# Shaping a minibinder against an SRPBCC family protein

The target is an SRPBCC family protein from Actinomycetes. Its site is a hydrophobic patch, formed mainly by loops and a helix and bordered by charged residues.

Target sequence: MGDVHAESTVRIERPADEVIAVLRNISEQSQWWPGQYRSEPLETDDQGRVIRALIGNDVKVARDDFEVAYTHGPGTTGYTWELAAPSRVQRTQSGAWTVRPDGDEACEVTLAITIDSSLPLPGFLLRKALRDTVGGATNGLRARCEG

Starting binder, 63 residues: SRESSRRRAEKALAEIEKFSRSVEEFAEKYAGKIPEEIYDKYLDVQLKPLSPLLEIYLEAKEQ

Here is the predicted structure of the unmutated complex.
């Protein structure tokens, strides 16, 4: 099974610094990321930003608990992560939140995720599941920020 | 036993592959031919039987 990739972009009618603050609050991520039942910080850096976390996601075909390591970008630009060790259903995962300010009152936000899954499923099904996950997460983020 | 667990995993995998081919056939037949919302919902329904098969497969591998 090869890698599968999905991206989603949403416009959020809030300043970029408000949006990045929501994104950095990993402990509350499960409150707005559809299907996520666990988002537990494991380690923070000297600035209080989460650099490792335990994540639990329920995607339609499986539930998975996995650890990720975050790399934070400067200012409001976003962050990336990688899977810290293979999980039950993923050999690798990398992802990124990218925040692009659109004036002082809005921004465009992109979630991109790439997964090498160990599930014995065809790529088109894995891609659909990932597209649904990524789209749900960006919509959930927008709702969280704007609500 | 480990040997029994491997046999269960192999059986589950065979059923997963059979279901996956059925879903691929649906996708080939209807992708772009029916409204996208209906296609996506039908595909979601077709995915549901794979969840318990995948769980059987994963549990057998963990023994």
């Amino acid at each position: 099974m090869g890698d599968v990739h999905a991206e989603s972009t949403v416009r959020i009618e809030r300043p970029a610094d408000e949006v990045i603050a929501v994104l950095r609050n990993i402990s509350e991520q499960s409150q707005w990321w559809p299907g996520q039942y666990r988002s537990e910080p494991l380690e923070t850096d000297d600035q209080g930003r989460v650099i490792r976390a335990l994540i639990g996601n329920d995607v339609k075909v499986a539930r998975d608990d996995f650890e990720v390591a975050y790399t934070h970008g400067p200012g409001t630009t976003g962050y990336t992560w990688e899977l810290a060790a293979p999980s039950r259903v993923q050999r690798t995962q990398s992802g990124a939140w990218t925040v692009r300010p659109d004036g002082d009152e809005a921004c465009e936000v992109t979630l991109a995720i790439t997964i090498d899954s160990s599930l014995p499923l065809p790529g088109f099904l894995l891609r659909k599941a990932l597209r649904d996950t990524v789209g749900g997460a960006t919509n959930g983020l927008r709702a969280r920020c704007e609500g | 036993s480990r040997e029994s667990s491997r046999r269960r995993a192999e059986k589950a995998l065979a059923e997963i592959e059979k279901f996956s081919r059925s879903v691929e056939e649906f996708a080939e037949k209807y992708a772009g031919k029916i409204p996208e919302e209906i296609y996506d919902k039908y595909l979601d329904v077709q995915l549901k039987p794979l969840s318990p098969l995948l769980e059987i497969y994963l549990e057998a591998k963990e023994q």

The binder's first helix lies against target P120, P122, F124 and L125. Its second covers target V61 and L121 and forms salt bridges with K60, R88 and K128. All structures and outcomes here come from comparing computed models, not from measurements.

Changes always refer to the binder, and each candidate is built on and compared with the running best.

## E24I + Y57R + E59D

What follows from making position 24 hydrophobic, replacing tyrosine with arginine and shortening an acid?

Result: Predicted binding is greatly reduced. I24 keeps target P122 and F124, and D59 gains a salt bridge to R88. However, R57 leaves target P120 and binder L50 loses L121, suggesting that weaker loop packing is costly.

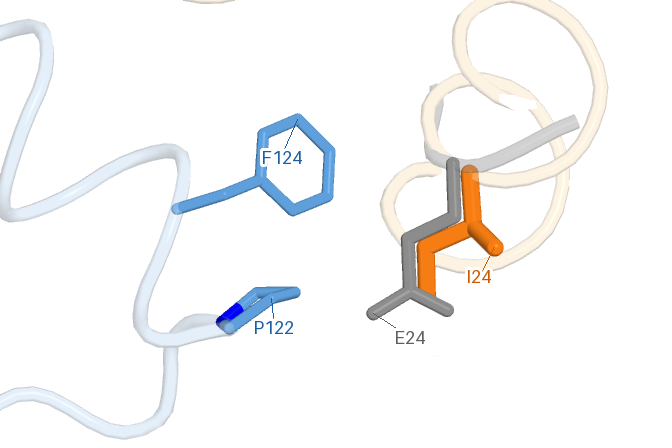
E24I beside target P122 and F124, with the old side chain gray, the new orange and target residues blue. These views use one predicted model apiece and draw its polar contacts as dashes; the text goes by what most predictions agree on, which may be fewer bonds.

## E24I + S51A

What if the same isoleucine comes with alanine at 51?

Result: This candidate ranks better and becomes the running best. I24 still meets target P122 and F124, and A51 still meets V61. Nonpolar side chains plausibly suit these nonpolar partners, though neither change is isolated.

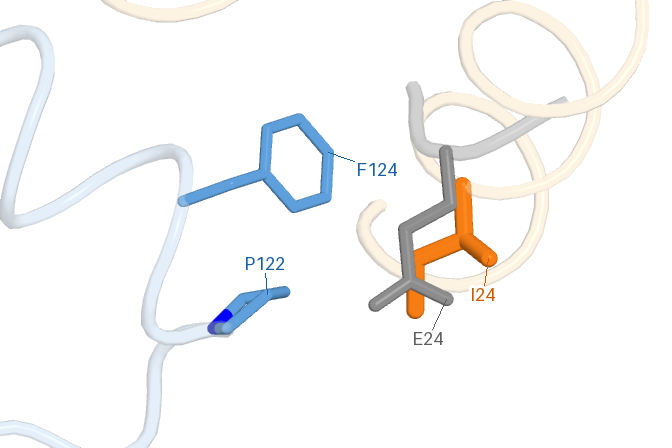
E24I with target P122 and F124.

## L47F + L58F

How do two phenylalanines fare on the second helix?

Result: The design is predicted to bind worse. F47 adds target K60, K128 and A129, and F58 adds V89, while binder E62 stops packing against R88. Touching more residues need not mean fitting better.

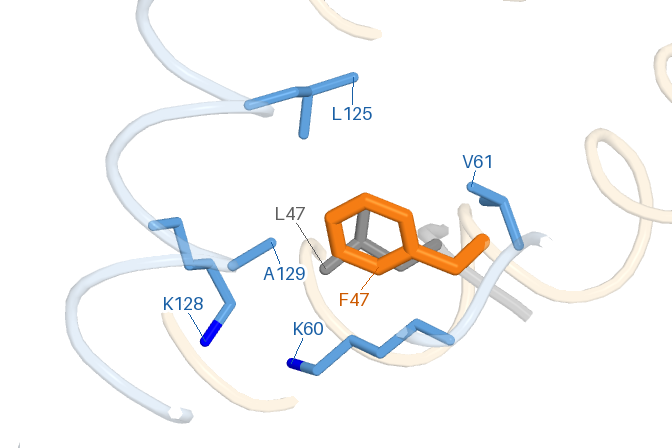
L47F among target K60, V61, L125, K128 and A129.

## D44E + E62D

Does length matter when charge is preserved?

Result: The predicted effect is negative. Position 44 switches its salt bridge from target K128 to K60. D62 keeps its bridge to target R88 but loses the accompanying packing, so reach seems to matter.

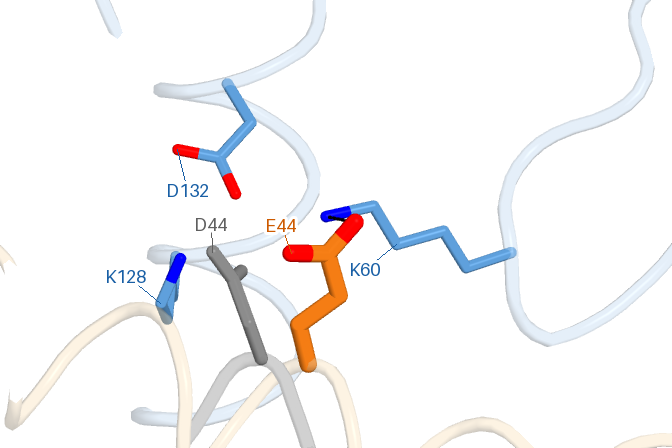
D44E near target K60, K128 and D132.

## D44S + A51Y + L58E

What comes of removing one acid, adding another and enlarging position 51?

Result: The calculation strongly disfavors this candidate. It cannot be placed reliably on the target, so contacts offer no explanation.

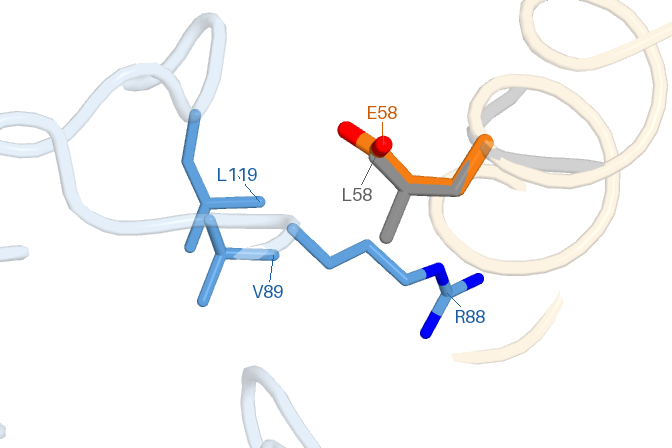
L58E with target R88, V89 and L119.

## L13Q + D44E

How does a polar residue at 13 combine with the longer acid?

Result: It ranks far worse. E44 again trades target K128 for K60. Q13 still touches target P120, but an amide is probably a poorer partner than leucine for the proline ring.

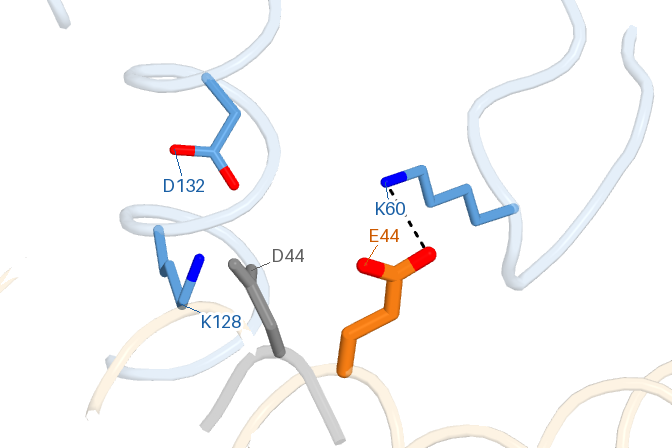
D44E alongside target K60, K128 and D132.

## I24L + D44E + A51K

What if that acid is joined by leucine at 24 and lysine at 51?

Result: Predicted binding is reduced. K51 gains a salt bridge to target D58 and a hydrogen bond to the target's V59 backbone. These apparently fail to offset the losses: binder L24, E44 and L47 give up target P122, K128 and V61, respectively.

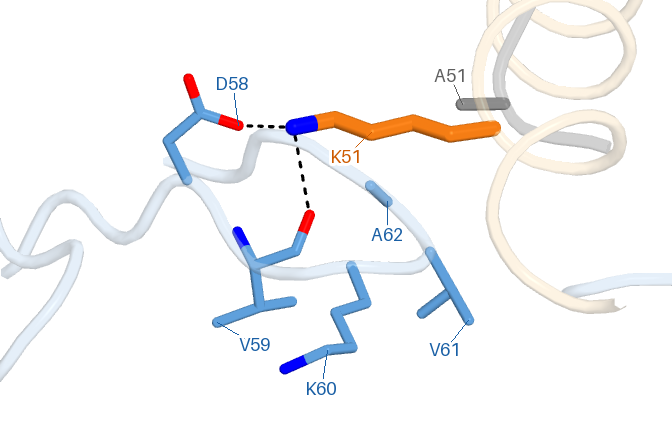
A51K beside target D58, V59, K60, V61 and A62.

## S20N + V23A + A27K + E59N

What happens when the first helix's face is remodelled and position 59 becomes an amide?

Result: Predicted binding is improved, and all four changes carry forward. N20 hydrogen-bonds to the target's P120 backbone and adds L121, while N59 hydrogen-bonds to target R88. K27 keeps target F124, but A23 only grazes it and I24 loses it. The new bonds may outweigh the lighter packing.

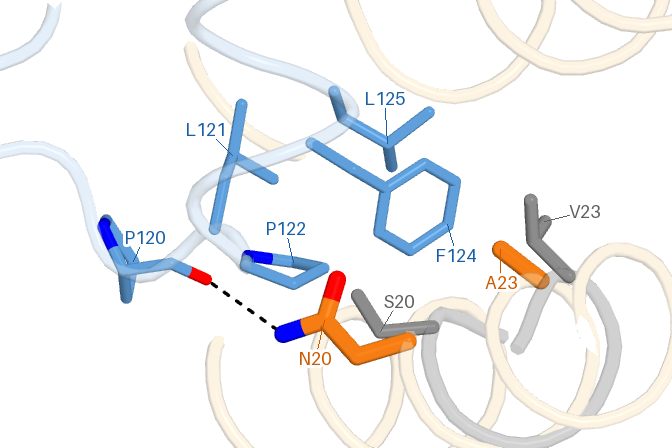
S20N + V23A with target P120, L121, P122, F124 and L125.

## R21Q + K27A + A31K + Y57R

What does redistributing positive charges do?

Result: The candidate ranks worse. Positions 21 and 31 make no lasting contact, and A27 retains target F124. R57 again leaves target P120, and binder L54 loses L121, which points to the missing tyrosine without isolating it.

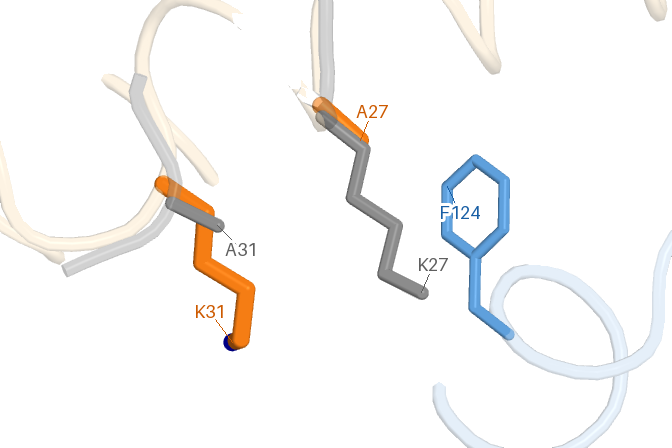
K27A + A31K, shown with target F124.

## S4E + K61L

Do two changes outside the interface register?

Result: Predicted binding is essentially unchanged, and the running best stays. Neither position engages the target steadily, before or after.

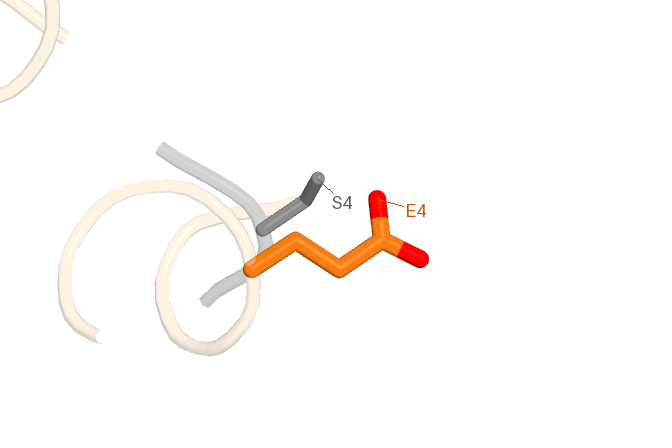
S4E, with no target residue near enough to draw.

## L50Q + A51F

How does a polar residue at 50 fare beside an aromatic one at 51?

Result: The pair is disfavored by the calculation. F51 reaches target K60 as well as V61, but Q50 only brushes L121. Losing the contact between two leucines is a plausible cost.

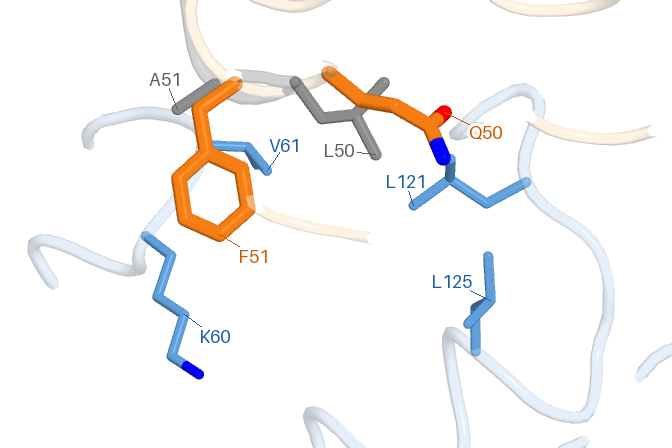
L50Q + A51F near target K60, V61, L121 and L125.

## N20I + L54T + Y57F + N59A

What if three positions lose polar groups while 54 gains one?

Result: The predicted effect is strongly negative. The hydrogen bonds from binder 20 and 59 disappear. T54 bonds to the target's V61 backbone but surrenders packing against V61, P120 and L121, while F57 keeps P120. Several losses may contribute.

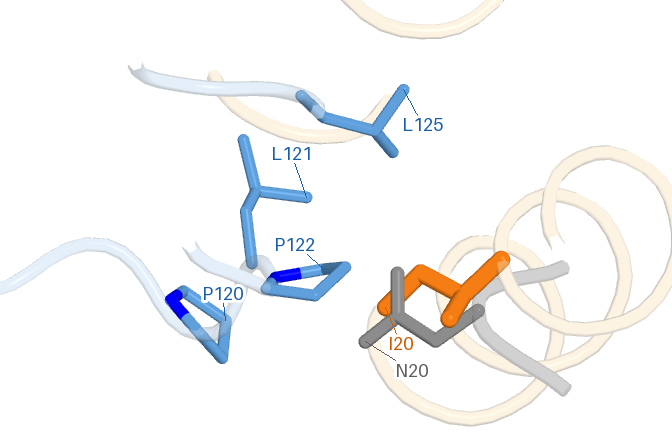
N20I against target P120, L121, P122 and L125.

## A31K + L50K

What do lysines do in the binder's loop and second helix?

Result: The design is predicted to bind far worse. K31 has no stable target partner, and both K50 and binder L54 lose target L121. A charge at 50 probably suits this hydrophobic patch poorly.

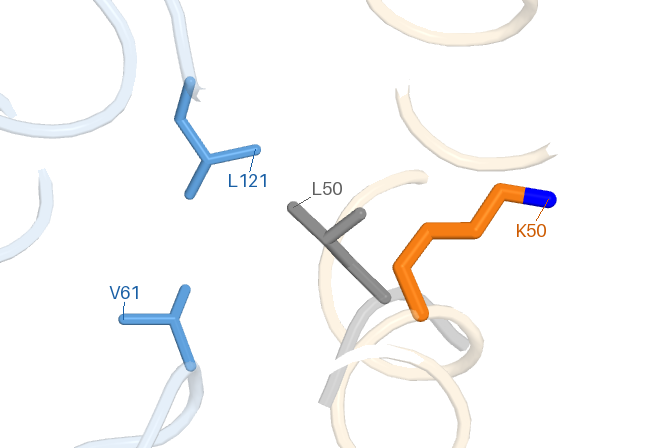
L50K with target V61 and L121.

## R8T + E17Q + S22E

Does altering charge at three noncontacting positions matter?

Result: The calculation favors this candidate, the new running best. Q17 just grazes target P120, while T8 and E22 stay clear. Elsewhere, binder I24 regains target F124 and binder D40 gains a salt bridge to R131, so the benefit may be indirect.

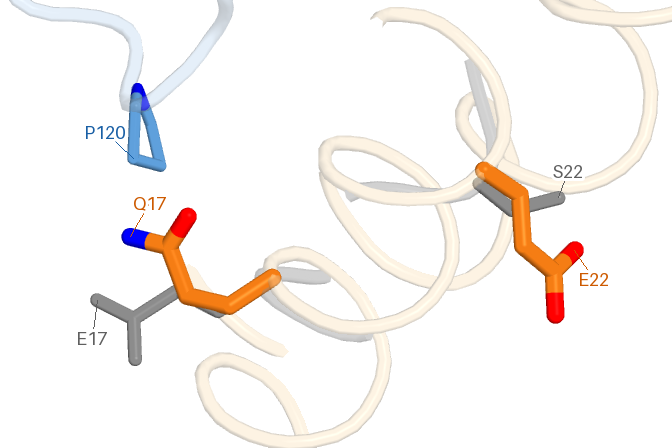
E17Q + S22E, shown with target P120.

## I16Y + D40W + L47M

How do two large aromatics and a methionine fare?

Result: Predicted binding is sharply reduced. Y16 adds target L121, but W40 replaces salt bridges to K128 and R131 with packing, and M47 scarcely reaches L125. Binder D44 also loses its bridge to K128. No single change can be blamed.

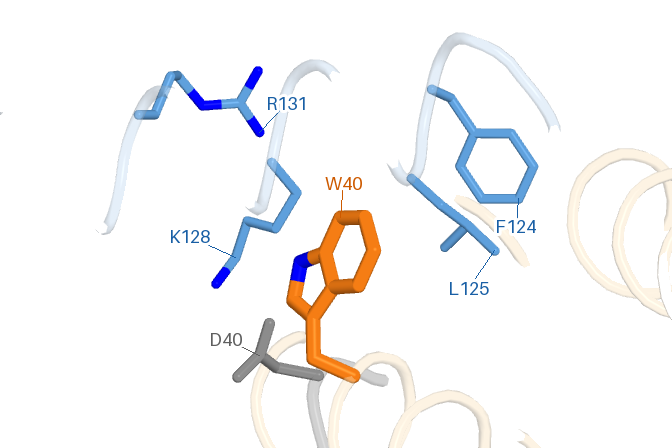
D40W near target F124, L125, K128 and R131, with the old binder laid onto the new pose.

## K27S + D40W + E55I

What about the same tryptophan in different company?

Result: It ranks about the same and is not kept. W40 lies against target F124, L125 and K128, I55 swaps a bridge to R88 for contact with V61, and S27 keeps F124. New packing may balance the lost salt bridges.

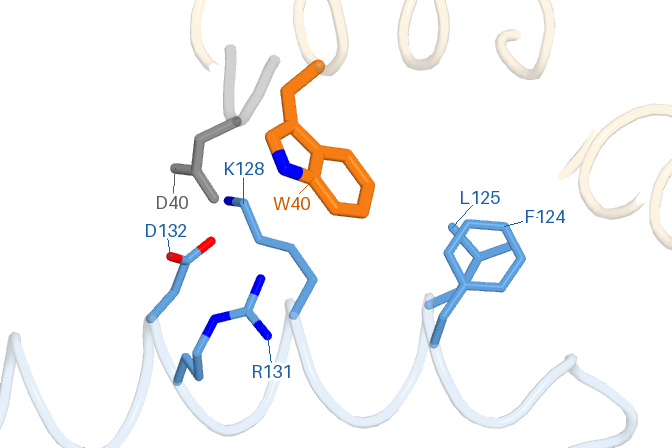
D40W among target F124, L125, K128, R131 and D132.

## Q17M + A23G + L47M + L58M

What do three methionines and a glycine bring?

Result: This candidate ranks worse. M47 touches more of the target and M58 keeps its partners, but M17 has no steady contact and G23 largely withdraws from target F124 and L125. Glycine may also destabilize the helix.

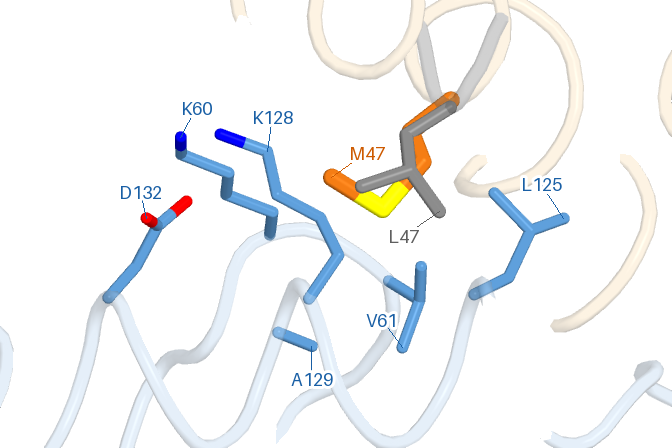
L47M with target K60, V61, L125, K128, A129 and D132.

## The final design

The overall best combines E24I + S51A, S20N + V23A + A27K + E59N, and R8T + E17Q + S22E. It is predicted to bind far better than the start.

Final sequence: SRESSRRTAEKALAEIQKFNREAIEFKEKYAGKIPEEIYDKYLDVQLKPLAPLLEIYLNAKEQ

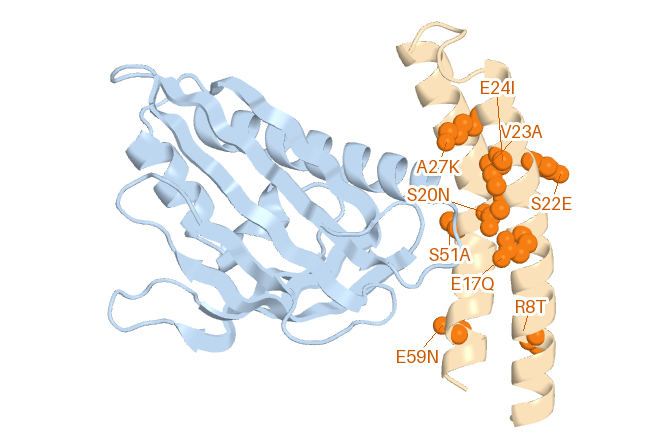
The final complex, with the target pale blue, the binder pale orange and side chains differing from the start as orange spheres.

## What this target wants

Because changes came in groups, preferences at single positions are inferences. The predictions favor hydrophobic cover over target P120 and L121, supplied by binder L13, I16, L50, L54 and Y57. Around it, binder A23, I24 and L47 cover target P122, F124 and L125, small A51 meets V61, and L58 meets L119.

They also favor well-placed polar groups: binder N20 bonding to the target's P120 backbone, N59 and E62 facing target R88, and the short acid D44 near K128. The salt bridges from binder D40 and E55 appear exchangeable for packing in at least one combination.

The calculation disfavors candidates with polar or charged replacements at 13, 50, 54 or 58, arginine at 57, glutamate at 44, bulky residues at 51, or phenylalanine or methionine at 47, even when these add contacts.